# Nanobody mutations against a TusA family protein

The target is a sulfurtransferase TusA family protein from Megasphaera.

Target sequence: MNIDNTIDITDVVCPVTYVKVKVELEDMEPGQVLSVRLNSGDALQNVPRSLKNDGHRVFDVTDNEDGTYTILVERGQDD

Starting nanobody, numbered sequentially along the chain: QVQLVESGGGLVQPGRSLRLSCAASGYTGSIYRMAWYRQAPGKQRELVASIILGEFTKYADSVKGRFTISRDNGKNTVYLQMNSLKPEDTAVYYCNVNRSSYWGQGTQVTVSS

The predicted pose of the binder on its target:
Amino acid sequence: MNIDNTIDITDVVCPVTYVKVKVELEDMEPGQVLSVRLNSGDALQNVPRSLKNDGHRVFDVTDNEDGTYTILVERGQDD
Amino acid sequence: QVQLVESGGGLVQPGRSLRLSCAASGYTGSIYRMAWYRQAPGKQRELVASIILGEFTKYADSVKGRFTISRDNGKNTVYLQMNSLKPEDTAVYYCNVNRSSYWGQGTQVTVSS
């Protein structure tokens, strides 16, 4: 598994959380993998949901054991 | 108040199966992680399995391929299907939500001839 890009959004809150992830994915090619570190709570509930709604695939979620989570996202196809 | 109620334990022979259940109530906020831990006499509590967002599972190496964690959609009930039980699986099993400090009484699983 190759991770093409990594972003950490633990220093922001909604709605900036998803905006940062979306902007990063728009600079990637379909099929590429983004690793996202995010806080538990709102970010962990909302970011994966928004990614799925935008046609991307969340295929792994890891508990980092420090109050943060890492998700792996495959960039979906363009509209 | 937060309550965690584990059930389904018992005394079984090696190679048999058990299914554990845990109901969580009174927890404020969203439950995004549910997990099973176990503690054998004289040992520290160890993670057995976890499930995140009802979908993403992790297992201790000692139980991979034998145990399956699952969760009811949108509900605060987690299960552990334990197949091919071994004497080393003997322990009190506890569930946990969101890595919180809340713990129930646990359910005893004893695997012996």
């Amino acid at each position: 598994m190759n991770i093409d890009n990594t972003i950490d959004i633990t220093d922001v809150v909604c709605p900036v959380t998803y905006v940062k992830v979306k902007v990063e994915l728009e600079d990637m090619e379909p099929g590429q993998v983004l690793s996202v570190r995010l806080n538990s709570g709102d970010a962990l509930q909302n970011v994966p949901r928004s990614l799925k709604n935008d046609g991307h695939r969340v295929f792994d979620v890891t508990d980092n054991e420090d109050g943060t989570y890492t998700i792996l996202v495959e960039r979906g196809q363009d509209d | 108040q937060v309550q965690l109620v584990e059930s389904g334990g018992g005394l079984v022979q090696p190679g048999r199966s058990l299914r554990l259940s845990c109901a969580a109530s009174g927890y404020t906020g969203s439950i995004y992680r549910m997990a099973w831990y176990r503690q054998a006499p004289g040992k520290q509590r160890e993670l057995v399995a976890s499930i995140i967002l009802g979908e993403f599972t992790k297992y201790a190496d000692s139980v991979k391929g034998r145990f399956t964690i699952s969760r009811d959609n949108g509900k605060n009930t987690v299960y552990l299907q334990m197949n091919s039980l071994k004497p080393e699986d003997t322990a009190v099993y506890y569930c946990n939500v969101n890595r919180s400090s809340y713990w129930g009484q646990g359910t005893q699983v004893t695997v012996s001839s």

All structures and binding effects here are predicted by computer, not measured in a laboratory.

## Design 1

Problem: The starting nanobody is the baseline, the best design so far. What does F56L in its CDR2 loop do?

Solution: The mutant is predicted to bind worse. Binder Phe56 lies along the target strand from Val58 to Val61, whereas the leucine variant cannot be placed reliably. In this arrangement, a flat ring probably covers the strand better than a branched chain.

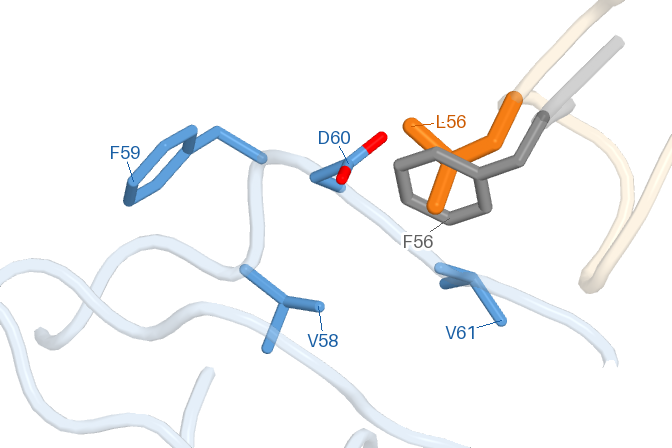
F56L beside target Val58 to Val61, with the old side chain gray, the new one orange and target residues blue. Each close-up shows one of several predicted models, with close polar atoms joined by dashes; the text goes by what most predictions agree on, which may be fewer bonds.

## Design 2

Problem: How does R33W in CDR1 affect binding?

Solution: It brings a predicted gain and becomes the baseline. Binder Arg33 forms a salt bridge with target Asp63; tryptophan instead hydrogen-bonds to that residue and rests against it. Binder Ile52 also reaches target Thr62. The broad indole may repay the lost charge by covering more surface while still donating a hydrogen bond.

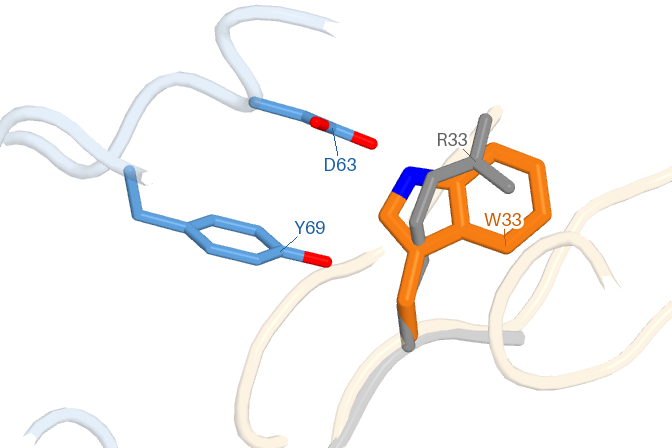
R33W with target Asp63 and Tyr69.

## Design 3

Problem: What follows from Y32T in CDR1?

Solution: The mutation is computed to be unfavorable, so the baseline stays. Binder Tyr32 hydrogen-bonds to target Ser40 and touches target Leu44 and Tyr69. Losing that reach may matter here, but the threonine variant's position is too uncertain to tell.

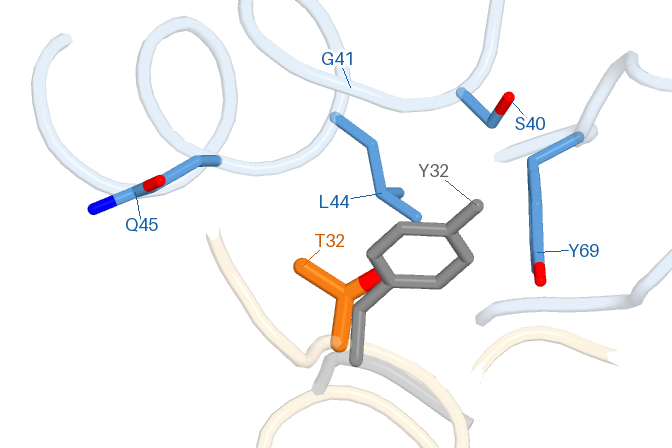
Y32T with target Ser40, Gly41, Leu44, Gln45 and Tyr69.

## Design 4

Problem: How do S30N and Y32N in CDR1 fare with R99H in CDR3?

Solution: Predicted binding is about the same, and the baseline is kept. Binder Asn30 touches target Gln45 as serine does, while binder Asn32 retains only tyrosine's contact with target Leu44. Binder His99 replaces arginine's salt bridge to target Asp63 with a hydrogen bond and loses target Glu65. Neither Tyr32 nor Arg99 of the binder seems indispensable, though opposing effects could be cancelling.

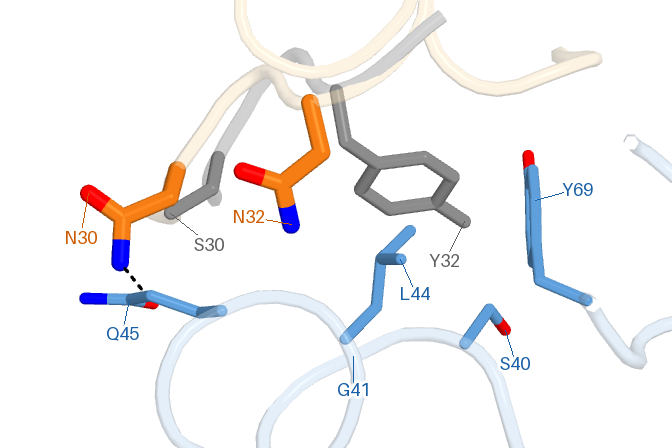
Y32N and S30N with target Ser40, Gly41, Leu44, Gln45 and Tyr69.

## Design 5

Problem: What happens when Y32G in CDR1 joins E55P and F56Y in CDR2?

Solution: The result is a large predicted loss, with no dependable bound structure, and the baseline stands. Glycine removes the binder ring that meets target Leu44 and Tyr69. Proline removes binder Glu55's salt bridge to target Lys52 and constrains the backbone. Either could hurt, and the effect of binder Tyr56 cannot be separated from theirs.

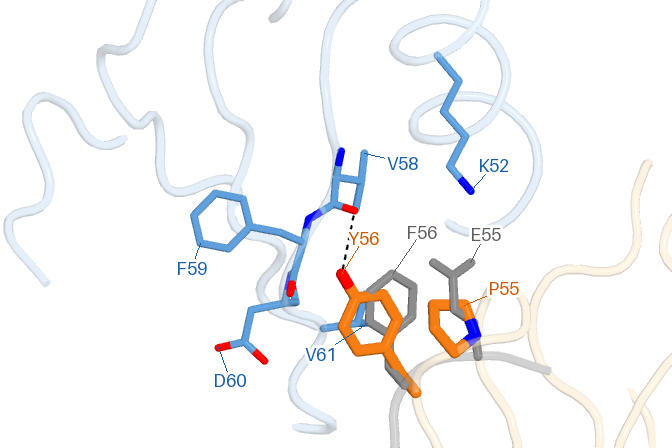
F56Y and E55P with target Lys52 and Val58 to Val61.

## Design 6

Problem: What is the effect of S30L in CDR1?

Solution: This design is predicted to bind worse and is set aside. Both serine and leucine touch target Gln45, so the contacts do not explain the difference. A greasy side chain may be a poor neighbor for that polar amide.

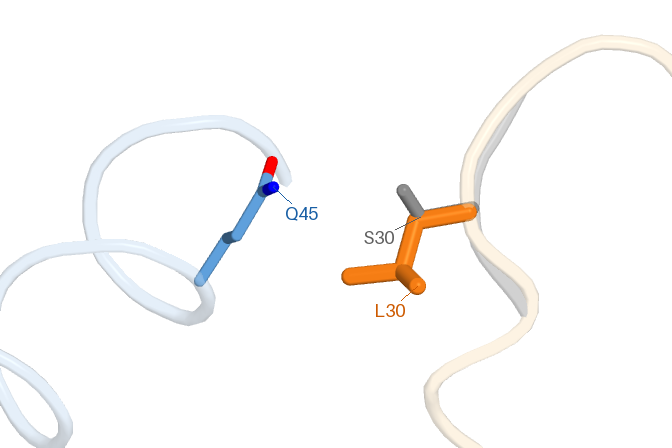
S30L with target Gln45.

## Design 7

Problem: How does pairing S30N in CDR1 with F56Y in CDR2 turn out?

Solution: The pair is computed to be favorable and is carried forward. Binder Tyr56 preserves phenylalanine's contacts along the target strand and adds hydrogen bonds to target Lys52 and the backbone of target Val58. Binder Asn30 only grazes target Gln45. The new hydroxyl is a plausible source of the gain, though neither mutation is tested alone.

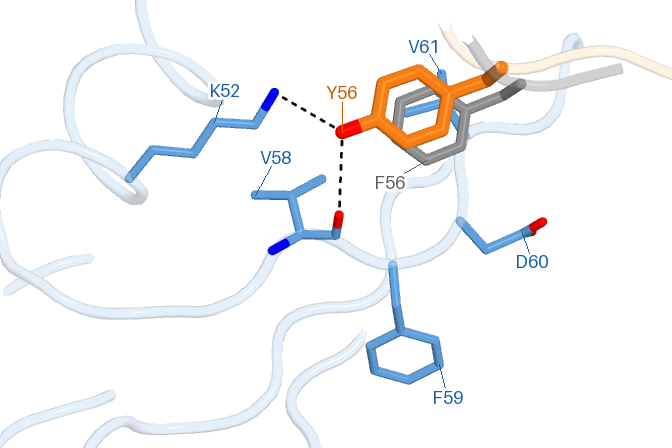
F56Y with target Lys52 and Val58 to Val61.

## Design 8

Problem: What do W33R, Y56F and S100N, one in each CDR, do together?

Solution: They are predicted to bind far worse, leaving the baseline unchanged. Binder Arg33 regains its salt bridge to target Asp63, but binder Phe56 lacks tyrosine's hydrogen bonds and binder Ile52 loses target Thr62. Binder position 100 makes no lasting contact either way. Design 2 suggests that giving up tryptophan explains part of the loss.

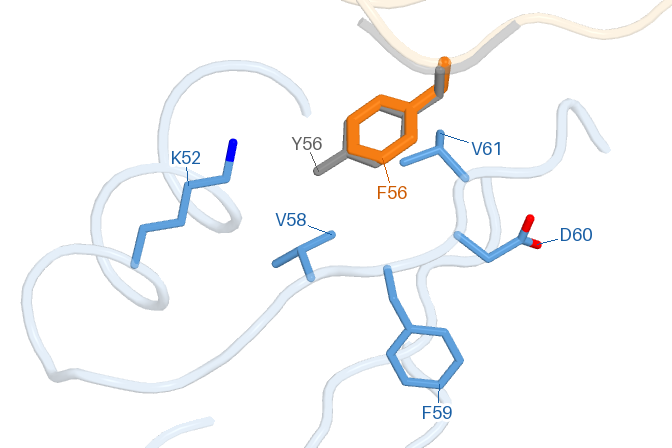
Y56F with target Lys52 and Val58 to Val61.

## Design 9

Problem: How does R99G in CDR3 compare with the baseline?

Solution: A large predicted loss rules it out. In the baseline, binder Arg99 forms salt bridges with target Asp63 and Glu65; with glycine, no convincing complex emerges. This arrangement probably benefits from a side chain that can engage the acidic patch, as histidine also does in design 4.

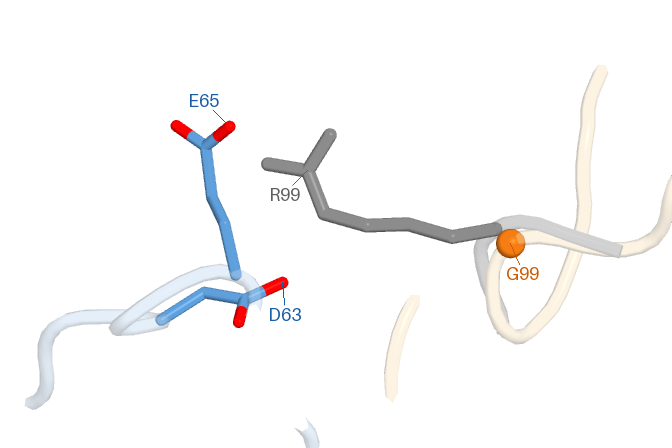
R99G with target Asp63 and Glu65, the variant laid onto the earlier design's pose.

## Design 10

Problem: What comes of combining Y32T in CDR1, G54E in CDR2 and R99G in CDR3?

Solution: The combination is predicted to bind far better and becomes the baseline. The nanobody settles into a different position. Binder Thr32 leaves tyrosine's partners for the target helix, hydrogen-bonding to Gln45 and Arg49 and touching Pro48. Binder Glu54 forms a salt bridge with target Arg49, where glycine had no steady partner, and binder Asn30 gains a backbone hydrogen bond to target Gln45.

Binder Trp33 moves from target Asp63 onto the hydrophobic Leu44 and Val61. Binder Gly99 gives up the acidic patch and brushes target Ser40, Leu44 and Tyr69. Y32T and R99G are each predicted losses alone on earlier baselines, so their value seems to depend on context: the smaller residues may permit a new fit that the glutamate helps secure.

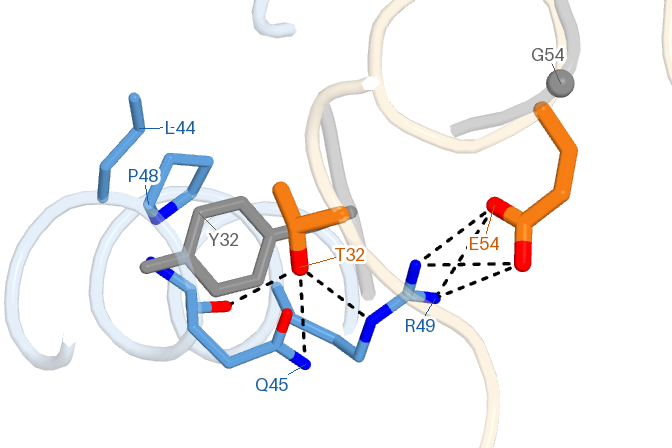
Y32T and G54E with target Leu44, Gln45, Pro48 and Arg49, the old binder laid onto the new pose.

## Design 11

Problem: How do T32G, L53F and G99L, spread over the three CDRs, change binding?

Solution: They are computed to be strongly unfavorable and are dropped. No trustworthy complex is found, so any cause is conjecture. Glycine removes binder Thr32's hydroxyl from beside target Gln45 and Arg49. Phenylalanine may overfill binder Leu53's place against target Pro48, Arg49, Lys52 and Val58, while binder Leu99 may crowd target Leu44.

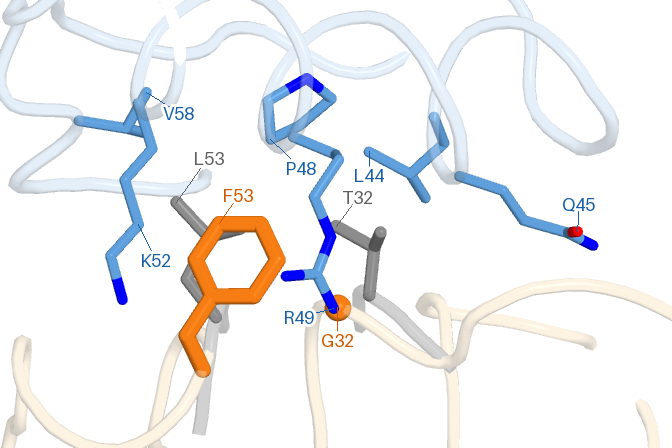
L53F and T32G with target Leu44, Gln45, Pro48, Arg49, Lys52 and Val58.

## Design 12

Problem: What results from W33F in CDR1, T57P in CDR2 and G99R in CDR3?

Solution: The baseline stays, as this design is predicted to bind much worse. The nanobody moves, and binder Arg99 pairs with target Asp63 again. Binder Phe33 loses tryptophan's hold on target Leu44 and Val61, and binder Asn30 and Thr32 lose backbone hydrogen bonds with target Gln45. Binder position 57 stays out of steady contact. The restored salt bridge apparently cannot cover these losses.

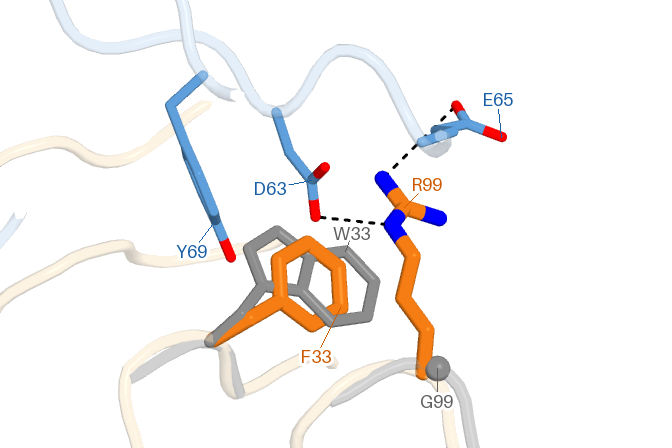
G99R and W33F with target Asp63, Glu65 and Tyr69, the old binder laid onto the new pose.

## Design 13

Problem: What do the neighboring CDR3 mutations N98D and G99D do?

Solution: They give a large predicted loss and an uncertain placement, so neither is kept. Binder Asn98 hydrogen-bonds to target Gln45 and, backbone to backbone, to target Gly41. Aspartate lacks asparagine's side-chain donor, and burying adjacent negative charges near target Leu44 and Tyr69 could be costly.

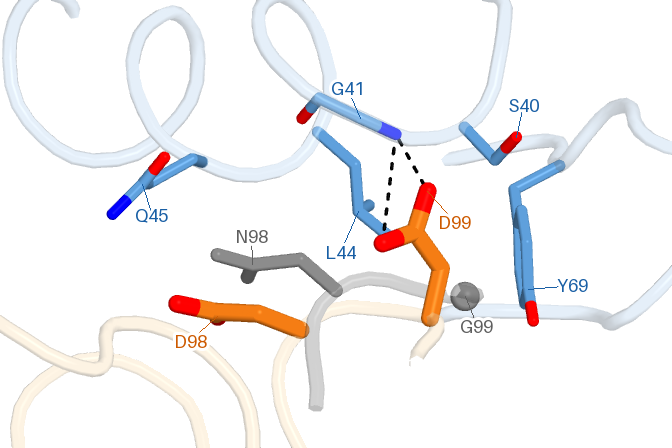
N98D and G99D with target Ser40, Gly41, Leu44, Gln45 and Tyr69.

## Design 14

Problem: How does the nanobody respond to N30H in CDR1 and L53N in CDR2?

Solution: It is predicted to bind worse, and the baseline holds. Binder His30 leans on target Arg49 but loses the backbone bond to target Gln45. Binder Asn53 gains hydrogen bonds to target Pro48 and Lys52 while surrendering leucine's contacts with target Arg49 and Val58. Binder Thr32 also loses hydrogen bonds to the helix, so the new polar contacts seem a poor exchange.

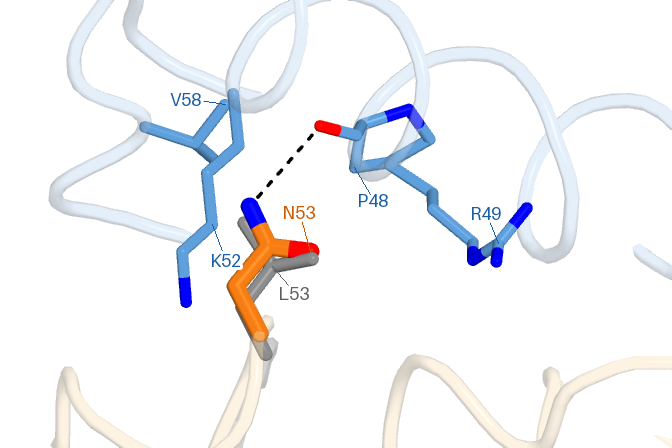
L53N with target Pro48, Arg49, Lys52 and Val58.

## Design 15

Problem: What happens with L53I in CDR2 plus N98D and G99N in CDR3?

Solution: The set is computed to be highly unfavorable and is discarded. Its bound position is unclear. Isoleucine branches nearer the backbone than leucine and may fit less well between target Pro48 and Val58. As in design 13, binder Asn98 loses its amide and binder Gly99 gains a side chain, so the two designs may share a cause.

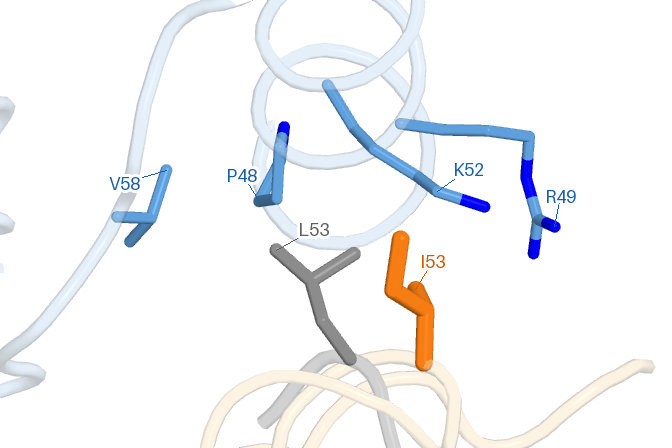
L53I with target Pro48, Arg49, Lys52 and Val58.

## Design 16

Problem: What is the effect of T32N in CDR1 with G99R in CDR3?

Solution: The predicted loss is large, and the baseline remains. The variant finds no reliable seat on the target. Asparagine may not reproduce binder Thr32's short hydrogen-bonding reach to target Gln45 and Arg49. Arginine may not fit where binder Gly99 approaches target Ser40, Leu44 and Tyr69.

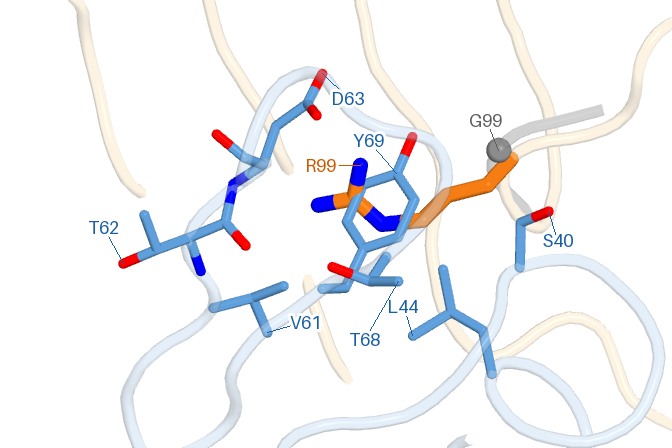
G99R with target Ser40, Leu44, Val61 to Asp63, Thr68 and Tyr69, the variant laid onto the earlier design's pose.

## Design 17

Problem: How do I52L, E54H and Y56F, all in CDR2, fare?

Solution: This design is predicted to bind far worse and is not kept. Binder Leu52 adds contact with target Val58, and binder Phe56 with target Asp60. However, binder His54 loses glutamate's salt bridge to target Arg49, binder Thr32 loses a hydrogen bond to target Gln45, and binder Leu53 leaves target Val58. The missing charge pair is a likely contributor, though it is not isolated.

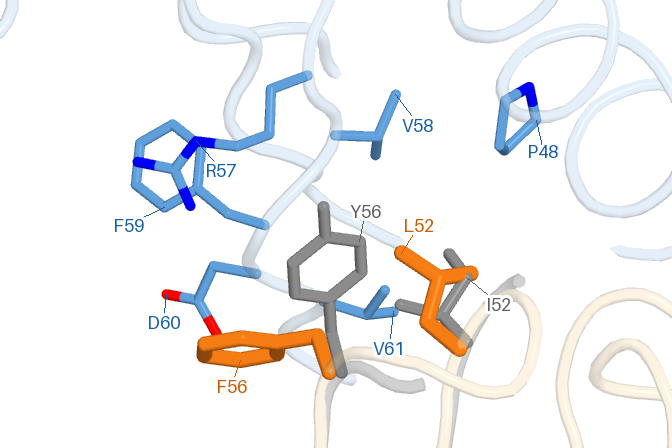
I52L and Y56F with target Pro48 and Arg57 to Val61.

## Design 18

Problem: What do T32S in CDR1 and Y56V in CDR2 do together?

Solution: They yield a predicted gain and form the new baseline. Binder Ser32 keeps threonine's hydrogen bonds to target Gln45 and Arg49, though it no longer touches target Pro48. Binder Val56 meets target Phe59, the only strand residue tyrosine still rests against, and binder Lys58 gains contact with target Asp60. The smaller residues may ease the fit, but the contacts do not clearly explain the gain.

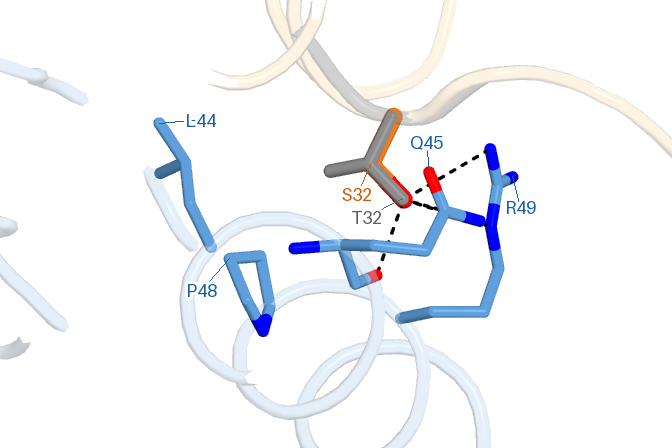
T32S with target Leu44, Gln45, Pro48 and Arg49.

## What this target wants

Design 18 is the best overall. It carries S30N, Y32S, R33W, G54E, F56V and R99G, has a confidently modelled interface, and is predicted to bind far better than the start.

Final sequence: QVQLVESGGGLVQPGRSLRLSCAASGYTGNISWMAWYRQAPGKQRELVASIILEEVTKYADSVKGRFTISRDNGKNTVYLQMNSLKPEDTAVYYCNVNGSSYWGQGTQVTVSS

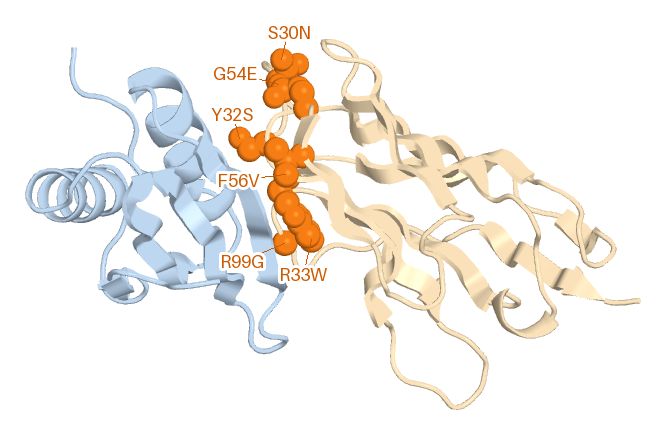
The final complex, with the target pale blue, the binder pale orange and side chains that differ from the start as orange spheres.

The predictions favor polar partners for the target helix. Target Gln45 hydrogen-bonds with binder Tyr27, Asn30, Ser32 and Asn98, and a small hydroxyl side chain suits binder position 32. Acidic binder residues at 54 and 55 pair with target Arg49 and Lys52.

Between helix and strands, they favor hydrophobic cover: binder Trp33 over target Leu44, Val61 and Tyr69, and binder Ile52 and Leu53 around target Pro48. Along the strand, valine suffices at binder position 56, binder Lys58 pairs with target Asp60, and the binder's framework Tyr37 hydrogen-bonds to target Asp63.

In this final arrangement, the predictions favor glycine at binder position 99, whose backbone bonds to target Ser40. They disfavor adding a side chain there, making binder position 98 acidic, or replacing binder Trp33, Leu53 or Glu54, although that evidence comes from combined mutations.